The binder, a nanobody, covers a surface made mostly of loops on a bacterial ADP-ribosylglycohydrolase family protein. A stretch near the target's N-terminus offers exposed backbone and hydrophobic side chains, and a helix and loop near the C-terminus add charged groups alongside it.

Target sequence: MFGAIIGDTVGSIYEGQQARIKTKDFPFFGLACRYTDDSVCTAAVADILLHNLPPAETMQKWCRTHPRRGYSRIFTQWVYLDEPEPYNLFYNGAAMRVSPAAFLNREELNTALAASDKVTEITHNHPEGMKGARATTHAIWLAFHGESPDSIRKVITAEYGYELSQTVDEIRQHYAFDMTCQGTVPPAIACALEATSFEDAVRNAVSLGGDSDTLAAIAGPIAEALHGIPDEIREQAESRYLTDALGAPQDVLSITREMYQAAAERK

Starting binder sequence: QLQLVESGGGLVQAGGSLRLSCTASGSAYQMGWFRQGPGKEREFVAVIDLSTGITWYVDSVKGRFTISRDNAKNTLYLQMNSLKSEDTAVYYCAAQKIIGGITTEYWGKGTRVTVSS

Predicted structure:
Amino acid sequence: MFGAIIGDTVGSIYEGQQARIKTKDFPFFGLACRYTDDSVCTAAVADILLHNLPPAETMQKWCRTHPRRGYSRIFTQWVYLDEPEPYNLFYNGAAMRVSPAAFLNREELNTALAASDKVTEITHNHPEGMKGARATTHAIWLAFHGESPDSIRKVITAEYGYELSQTVDEIRQHYAFDMTCQGTVPPAIACALEATSFEDAVRNAVSLGGDSDTLAAIAGPIAEALHGIPDEIREQAESRYLTDALGAPQDVLSITREMYQAAAERK
Amino acid sequence: QLQLVESGGGLVQAGGSLRLSCTASGSAYQMGWFRQGPGKEREFVAVIDLSTGITWYVDSVKGRFTISRDNAKNTLYLQMNSLKSEDTAVYYCAAQKIIGGITTEYWGKGTRVTVSS
Repeated sequence: MFGAIIGDTVGSIYEGQQARIKTKDFPFFGLACRYTDDSVCTAAVADILLHNLPPAETMQKWCRTHPRRGYSRIFTQWVYLDEPEPYNLFYNGAAMRVSPAAFLNREELNTALAASDKVTEITHNHPEGMKGARATTHAIWLAFHGESPDSIRKVITAEYGYELSQTVDEIRQHYAFDMTCQGTVPPAIACALEATSFEDAVRNAVSLGGDSDTLAAIAGPIAEALHGIPDEIREQAESRYLTDALGAPQDVLSITREMYQAAAERK
Repeated sequence: QLQLVESGGGLVQAGGSLRLSCTASGSAYQMGWFRQGPGKEREFVAVIDLSTGITWYVDSVKGRFTISRDNAKNTLYLQMNSLKSEDTAVYYCAAQKIIGGITTEYWGKGTRVTVSS
């Protein structure tokens, strides 16, 4: 879960058309970095799964209490419906928020995938949306079970049909902004699987010059499962980016800590 | 140790303009302006990457505020136009350096901006 939040935060300043970069040479945490809707939705997913809450209503509550975090227009309309229904979307928002499903369900793959479906289908019930969320959850789950990057690549290719054979350098040369699951999830997985560390994975994702916070929010939890998160990176995220001011509400940080405590207890 | 000194704050009527200055004692990778209004959390206002020239603004100031730099004077500016009462805050200059692979932030003491209606 920290992997998704840190990826979102690091990439947050590079997603705009005028701000996109094609290099890994940038300060990891920039002055203007902030968590966005990717992290709010991830926190909502954690709350849903930890407390067995109604998925649609809980997602709406989290987003309504964290306004102006960069929600898409279509998602904002859904957030304020009295009777929320899925809107058949295949955008990468399905995959960016699902990491708690794998973190909380390490014993059984099918349980992790069912949890992923439960929190995806409330908005992104298009086959490509469901597939992108499942593939992300599945990659994280395999990484927690000690599977090598090459093994993860083979399994995800076989199960979901994604093209994962290109290097990050090859992808970067021609990759452009893409908000679809099929255009975001495969490159993000490739960025995580090629990486040598958590920081390297997030830098790979941002360097593609696409939807940078979402690419990094997908790559980050996979890289977390493979490499862990260095203490200095996690501590900076907690103290600077998840704590807005002294005495301000820290509900995203609080639910994140609760999720890791529950994950450790579930073995 | 990077030193940051802000100036240019004051009282201004709504619709008016102010220019804030921040003089830095050395170089940085990024510099920017943050503000804290009465009873509010500190928020980012505008940031510039000094190597690329890429700028970022909070949505509430886009089109009204402009961040710029004078490299010869080692000075950061914030031009604030069409000021609103909501812009009333203490404005802080901030800079980011990387020392030994570690990101370090430096902060000025702030300059007060008051927008009267």

The structures and binding effects described here are all computed, and none has been measured. Residues are numbered sequentially along each chain, without an antibody numbering scheme. Each step edits the best design so far and is compared with it.

## Step 1: Position 56

The first variant has tyrosine in place of the binder's Trp56, which packs against target Ile13 and Tyr14 and hydrogen-bonds to the Ile13 backbone. Predicted affinity is lower, so tryptophan stays. The variant has no reliable pose, but a phenol probably cannot reproduce both the indole's broad face and its hydrogen-bond geometry.

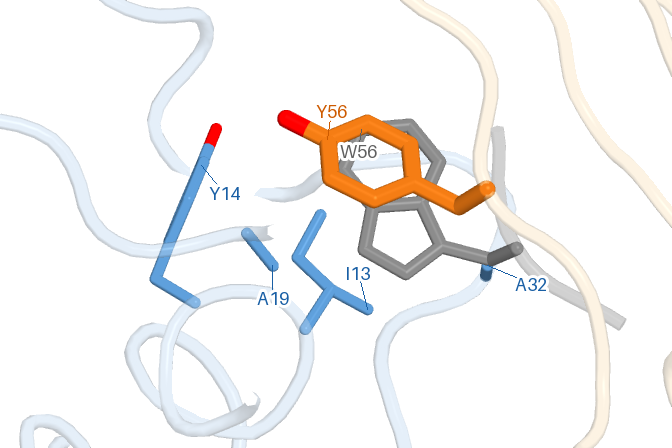
Tyrosine (orange) in place of Trp56 (gray), with target Ile13, Tyr14, Ala19 and Ala32 in blue. Only one of the repeated predictions is pictured each time, with dashes for its possible hydrogen bonds; a bond that most other predictions lack is treated as absent in the text.

## Step 2: Positions 29 and 96

Methionine goes in place of binder Tyr29, which rests on target Pro27, and phenylalanine in place of Gln96, which touches target Gly30 and Leu31 and hydrogen-bonds to the Phe29 backbone. Together they give far lower predicted affinity, and both are dropped. The binding geometry becomes uncertain. Phenylalanine cannot make glutamine's hydrogen bond, though either edit could be responsible.

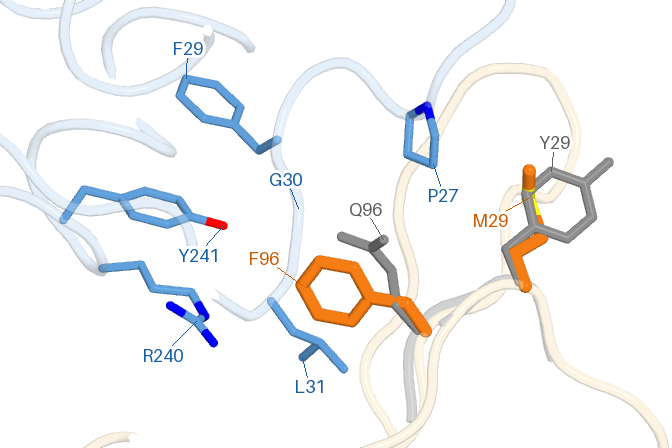
Methionine in place of Tyr29 and phenylalanine in place of Gln96, near target Pro27, Phe29, Gly30 and Leu31.

## Step 3: Position 47

Binder Val47 sits against target Leu31 and Ala32. With methionine in its place, predicted affinity is much lower, and valine is retained. No dependable pose emerges; the longer chain may crowd a snug contact.

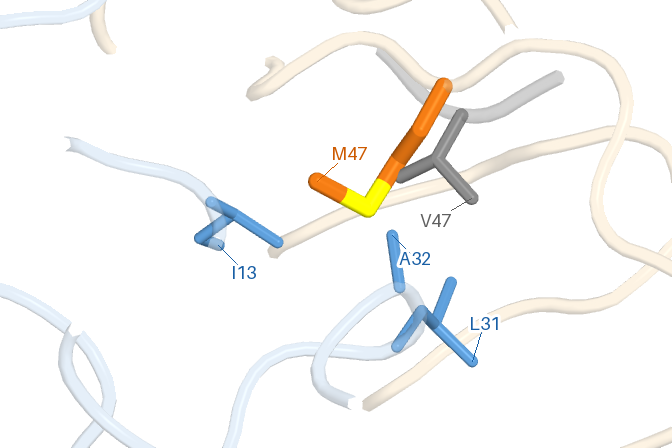
Methionine in place of Val47, beside target Ile13, Leu31 and Ala32.

## Step 4: Position 56

Next comes isoleucine in place of Trp56, the binder's contact with target Ile13 and Tyr14. This lowers predicted affinity and is set aside. Its contacts are uncertain, but the tyrosine and isoleucine results suggest that being aromatic or hydrophobic is not enough here.

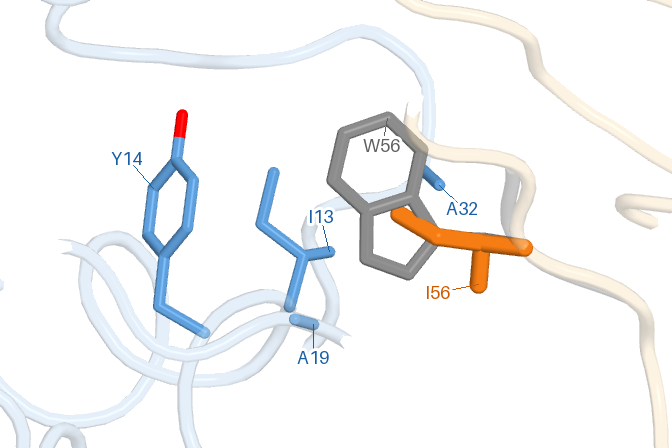
Isoleucine in place of Trp56, laid onto the earlier design's pose, with target Ile13, Tyr14, Ala19 and Ala32.

## Step 5: Position 49

Asparagine in place of Asp49 neutralizes a binder residue with no consistent target contact. Predicted affinity is essentially unchanged, and aspartate stays.

Asparagine finds no steady partner either. Elsewhere, binder Ile54, Trp56 and Gln96 pick up packing with target Gln18, Ala32 and Pro27 respectively, while binder Gln30, Trp56 and Glu105 lose it with Leu31, Tyr14 and Arg240. These shifts may roughly cancel.

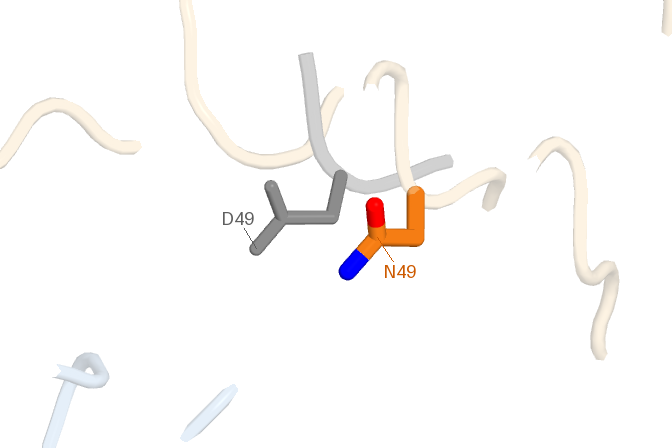
Asparagine in place of Asp49, with no target residue close enough to draw.

## Step 6: Position 47

Arginine in place of Val47 brings a charge to the binder's contact with target Leu31 and Ala32. The variant is far lower in predicted affinity and is discarded. It cannot be placed with confidence. Like methionine, arginine is probably too long, and burying its charge would add to the cost.

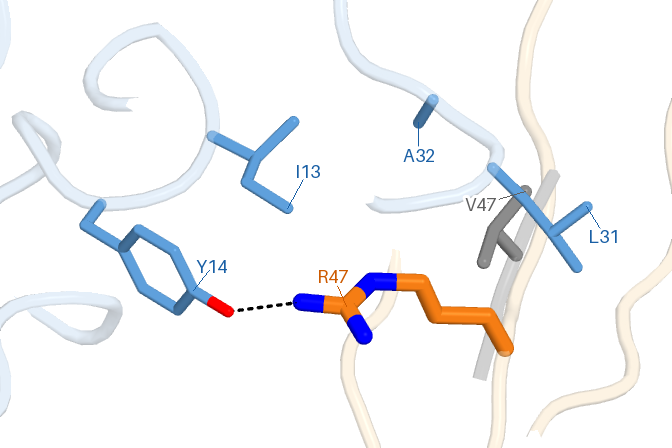
Arginine in place of Val47, near target Ile13, Tyr14, Leu31 and Ala32.

## Step 7: Position 30

Binder Gln30 lies against target Leu31 and hydrogen-bonds to its backbone. Putting valine in its place makes predicted affinity much lower, so glutamine remains. The pose is unresolved, but a short, nonpolar side chain cannot supply that bond, which may account for the loss.

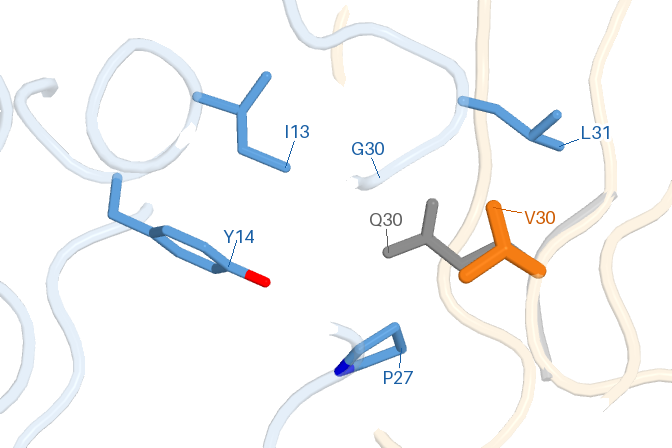
Valine in place of Gln30, overlaid on the earlier design's pose, near target Pro27, Gly30 and Leu31.

## Step 8: Position 30

Glutamate in place of Gln30 preserves the shape of the side chain that meets the target's Leu31 backbone. Predicted affinity is again far lower, and the edit is dropped. There is no trustworthy pose, but neither glutamate nor valine has glutamine's hydrogen-bond donor, which points to the amide as the important feature.

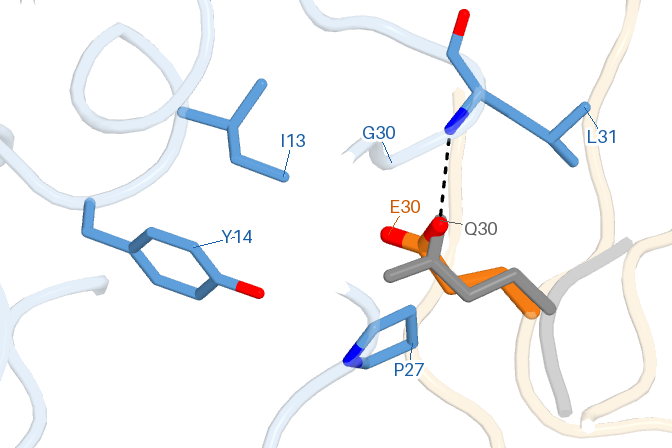
Glutamate in place of Gln30, near target Pro27, Gly30 and Leu31.

## Step 9: Position 105

Here tryptophan goes in place of binder Glu105, which touches target Leu31 and forms a salt bridge with Arg240. The result is a much lower predicted affinity, and glutamate is kept. The new contacts cannot be assigned; lost charge pairing and added bulk are both plausible causes.

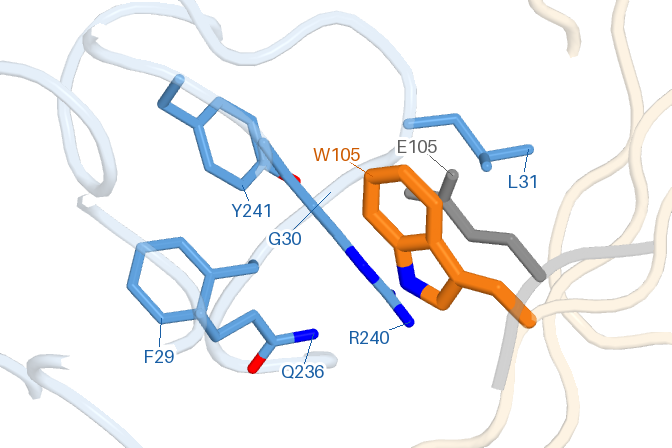
Tryptophan in place of Glu105, near target Leu31, Arg240 and Tyr241.

## Step 10: Positions 56 and 105

Tyrosine in place of Trp56 is now paired with asparagine in place of Glu105. The original residues meet target Ile13 and Tyr14, and Leu31 and Arg240, respectively. Predicted affinity comes out far lower, and neither edit is kept. No pose is convincing. Since tyrosine alone costs less, removing the salt bridge probably adds to the damage.

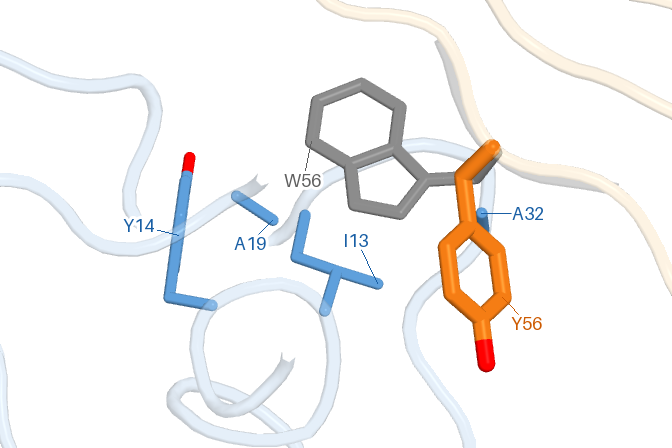
Tyrosine in place of Trp56, laid onto the earlier design's pose, with target Ile13, Tyr14, Ala19 and Ala32.

## Step 11: Positions 52 and 103

The binder receives leucine in place of Thr52, which has no stable target contact, and glutamine in place of Thr103, which grazes target Phe29 and Gln236. Predicted affinity is higher, and both edits enter the best design so far.

Leu52 only brushes target Ile21, whereas Gln103 packs against Phe29 and hydrogen-bonds to its backbone. Glutamine's longer reach may bring its amide to a loop that threonine scarcely meets, but neither edit is tested alone, so the gain belongs to the pair.

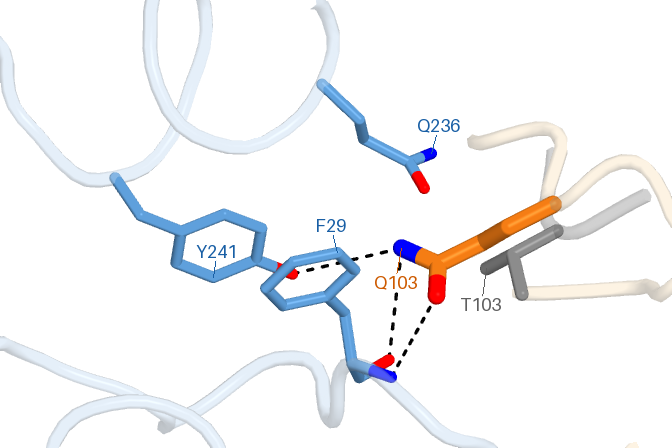
Glutamine in place of Thr103, with target Phe29, Gln236 and Tyr241.

## Step 12: Position 49

In this design, binder Asp49 lightly touches target Pro27. Glycine in its place leaves predicted affinity far lower and is not adopted. The variant lacks a reliable pose, and so faint a contact does not explain the loss. Given that asparagine is tolerated in step 5, a side chain here may support the binder's own loop, which glycine could loosen.

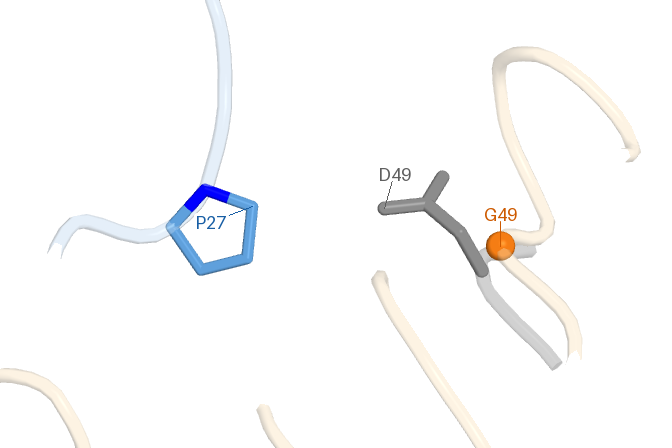
Glycine in place of Asp49, with target Pro27.

## Step 13: Positions 30 and 98

This step puts threonine in place of Gln30 and leucine in place of Ile98. Binder Gln30 now contacts target Pro27 as well as Leu31, keeping its backbone bond, while Ile98 has no steady partner in this design. Predicted affinity is much lower, so both edits are left behind. The pose is uncertain. Threonine may be too short for the bond, consistent with the other losses at position 30, though leucine could contribute.

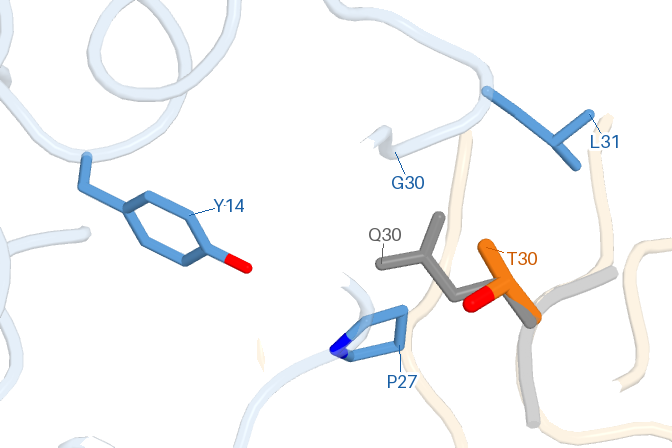
Threonine in place of Gln30, with target Tyr14, Pro27, Gly30 and Leu31.

## Step 14: Position 95

Leucine in place of Ala95 enlarges a binder residue that only just reaches target Leu31. This gives higher predicted affinity and is carried forward.

Leucine's own contact with Leu31 remains marginal. However, binder Gln96 gains packing against target Pro27, and binder Glu105 gains a hydrogen bond to target Tyr241. The benefit may be indirect, with the extra bulk settling neighbouring side chains against the target.

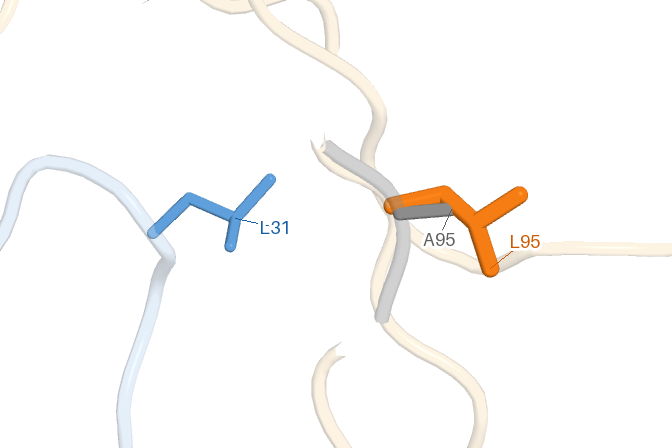
Leucine in place of Ala95, with target Leu31.

## Step 15: Position 105

Glycine in place of Glu105 removes the binder side chain that now engages target Leu31, Arg240 and Tyr241. Predicted affinity is far lower, and glutamate stays. Although no pose is secure, a loss without added bulk suggests that glycine, tryptophan and asparagine share one problem: none can pair a negative charge with Arg240.

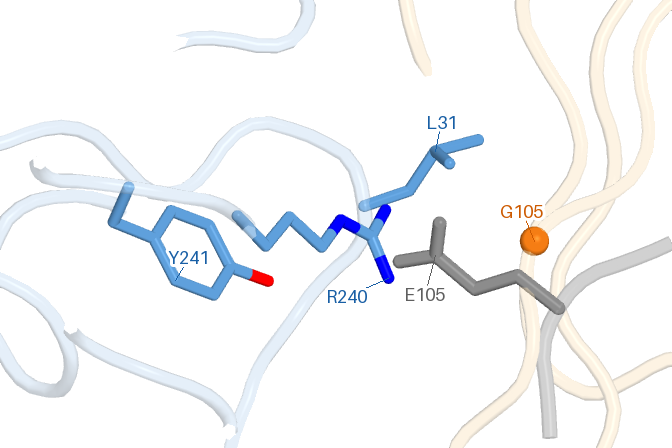
Glycine in place of Glu105, with target Leu31, Arg240 and Tyr241.

## Step 16: Position 29

Arginine goes in place of binder Tyr29, which lies against target Pro27. With this edit predicted affinity is higher, and it is kept.

Arg29 preserves the proline contact and reaches target Asp25, forming a salt bridge with its side chain and a hydrogen bond to its backbone. Arginine's aliphatic stem probably stands in for the ring while its charged tip adds polar binding. This apparently outweighs a close approach of like charges, binder Glu41 and target Asp244, which is present at the start and returns here.

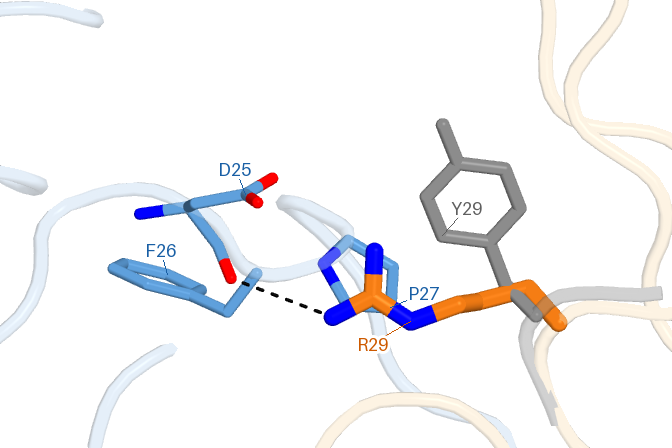
Arginine in place of Tyr29, with target Asp25, Phe26 and Pro27.

## What this target wants

The best design overall carries Arg29, Leu52, Leu95 and Gln103. Its modelled interface is confident, and its predicted affinity is far higher than that of the start.

Final binder sequence: QLQLVESGGGLVQAGGSLRLSCTASGSARQMGWFRQGPGKEREFVAVIDLSLGITWYVDSVKGRFTISRDNAKNTLYLQMNSLKSEDTAVYYCALQKIIGGIQTEYWGKGTRVTVSS

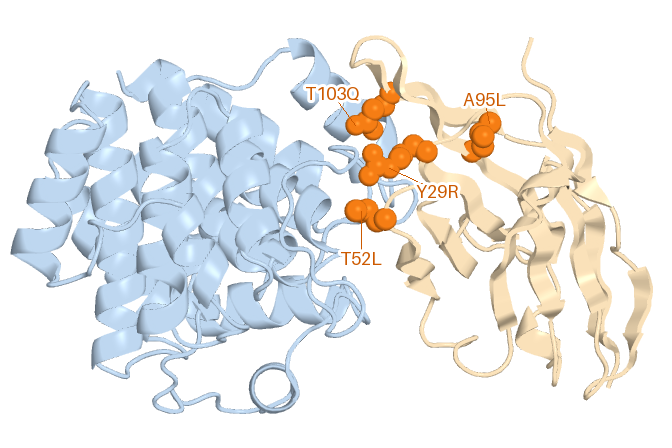
The final complex, with the target pale blue, the binder pale orange and side chains that differ from the start as orange spheres.

The predictions favor long polar side chains that hydrogen-bond to the target's loop backbone while packing around Pro27 and Leu31. Binder Arg29 bonds to target Asp25 and complements its charge, Gln30 bonds to Leu31, Gln96 to Phe29, and Gln103 to Phe28 and Phe29.

Around these, they favor tryptophan at binder position 56 against target Ile13 and Tyr14, a compact valine at 47 against Leu31 and Ala32, and glutamate at 105 for Arg240 and Tyr241. Leucine at 95 and aspartate or asparagine at 49 seem to give indirect support. The edits to avoid, on these predictions, are those that remove the amide at 30, the indole at 56 or the charge at 105, lengthen the side chain at 47, or put glycine at 49.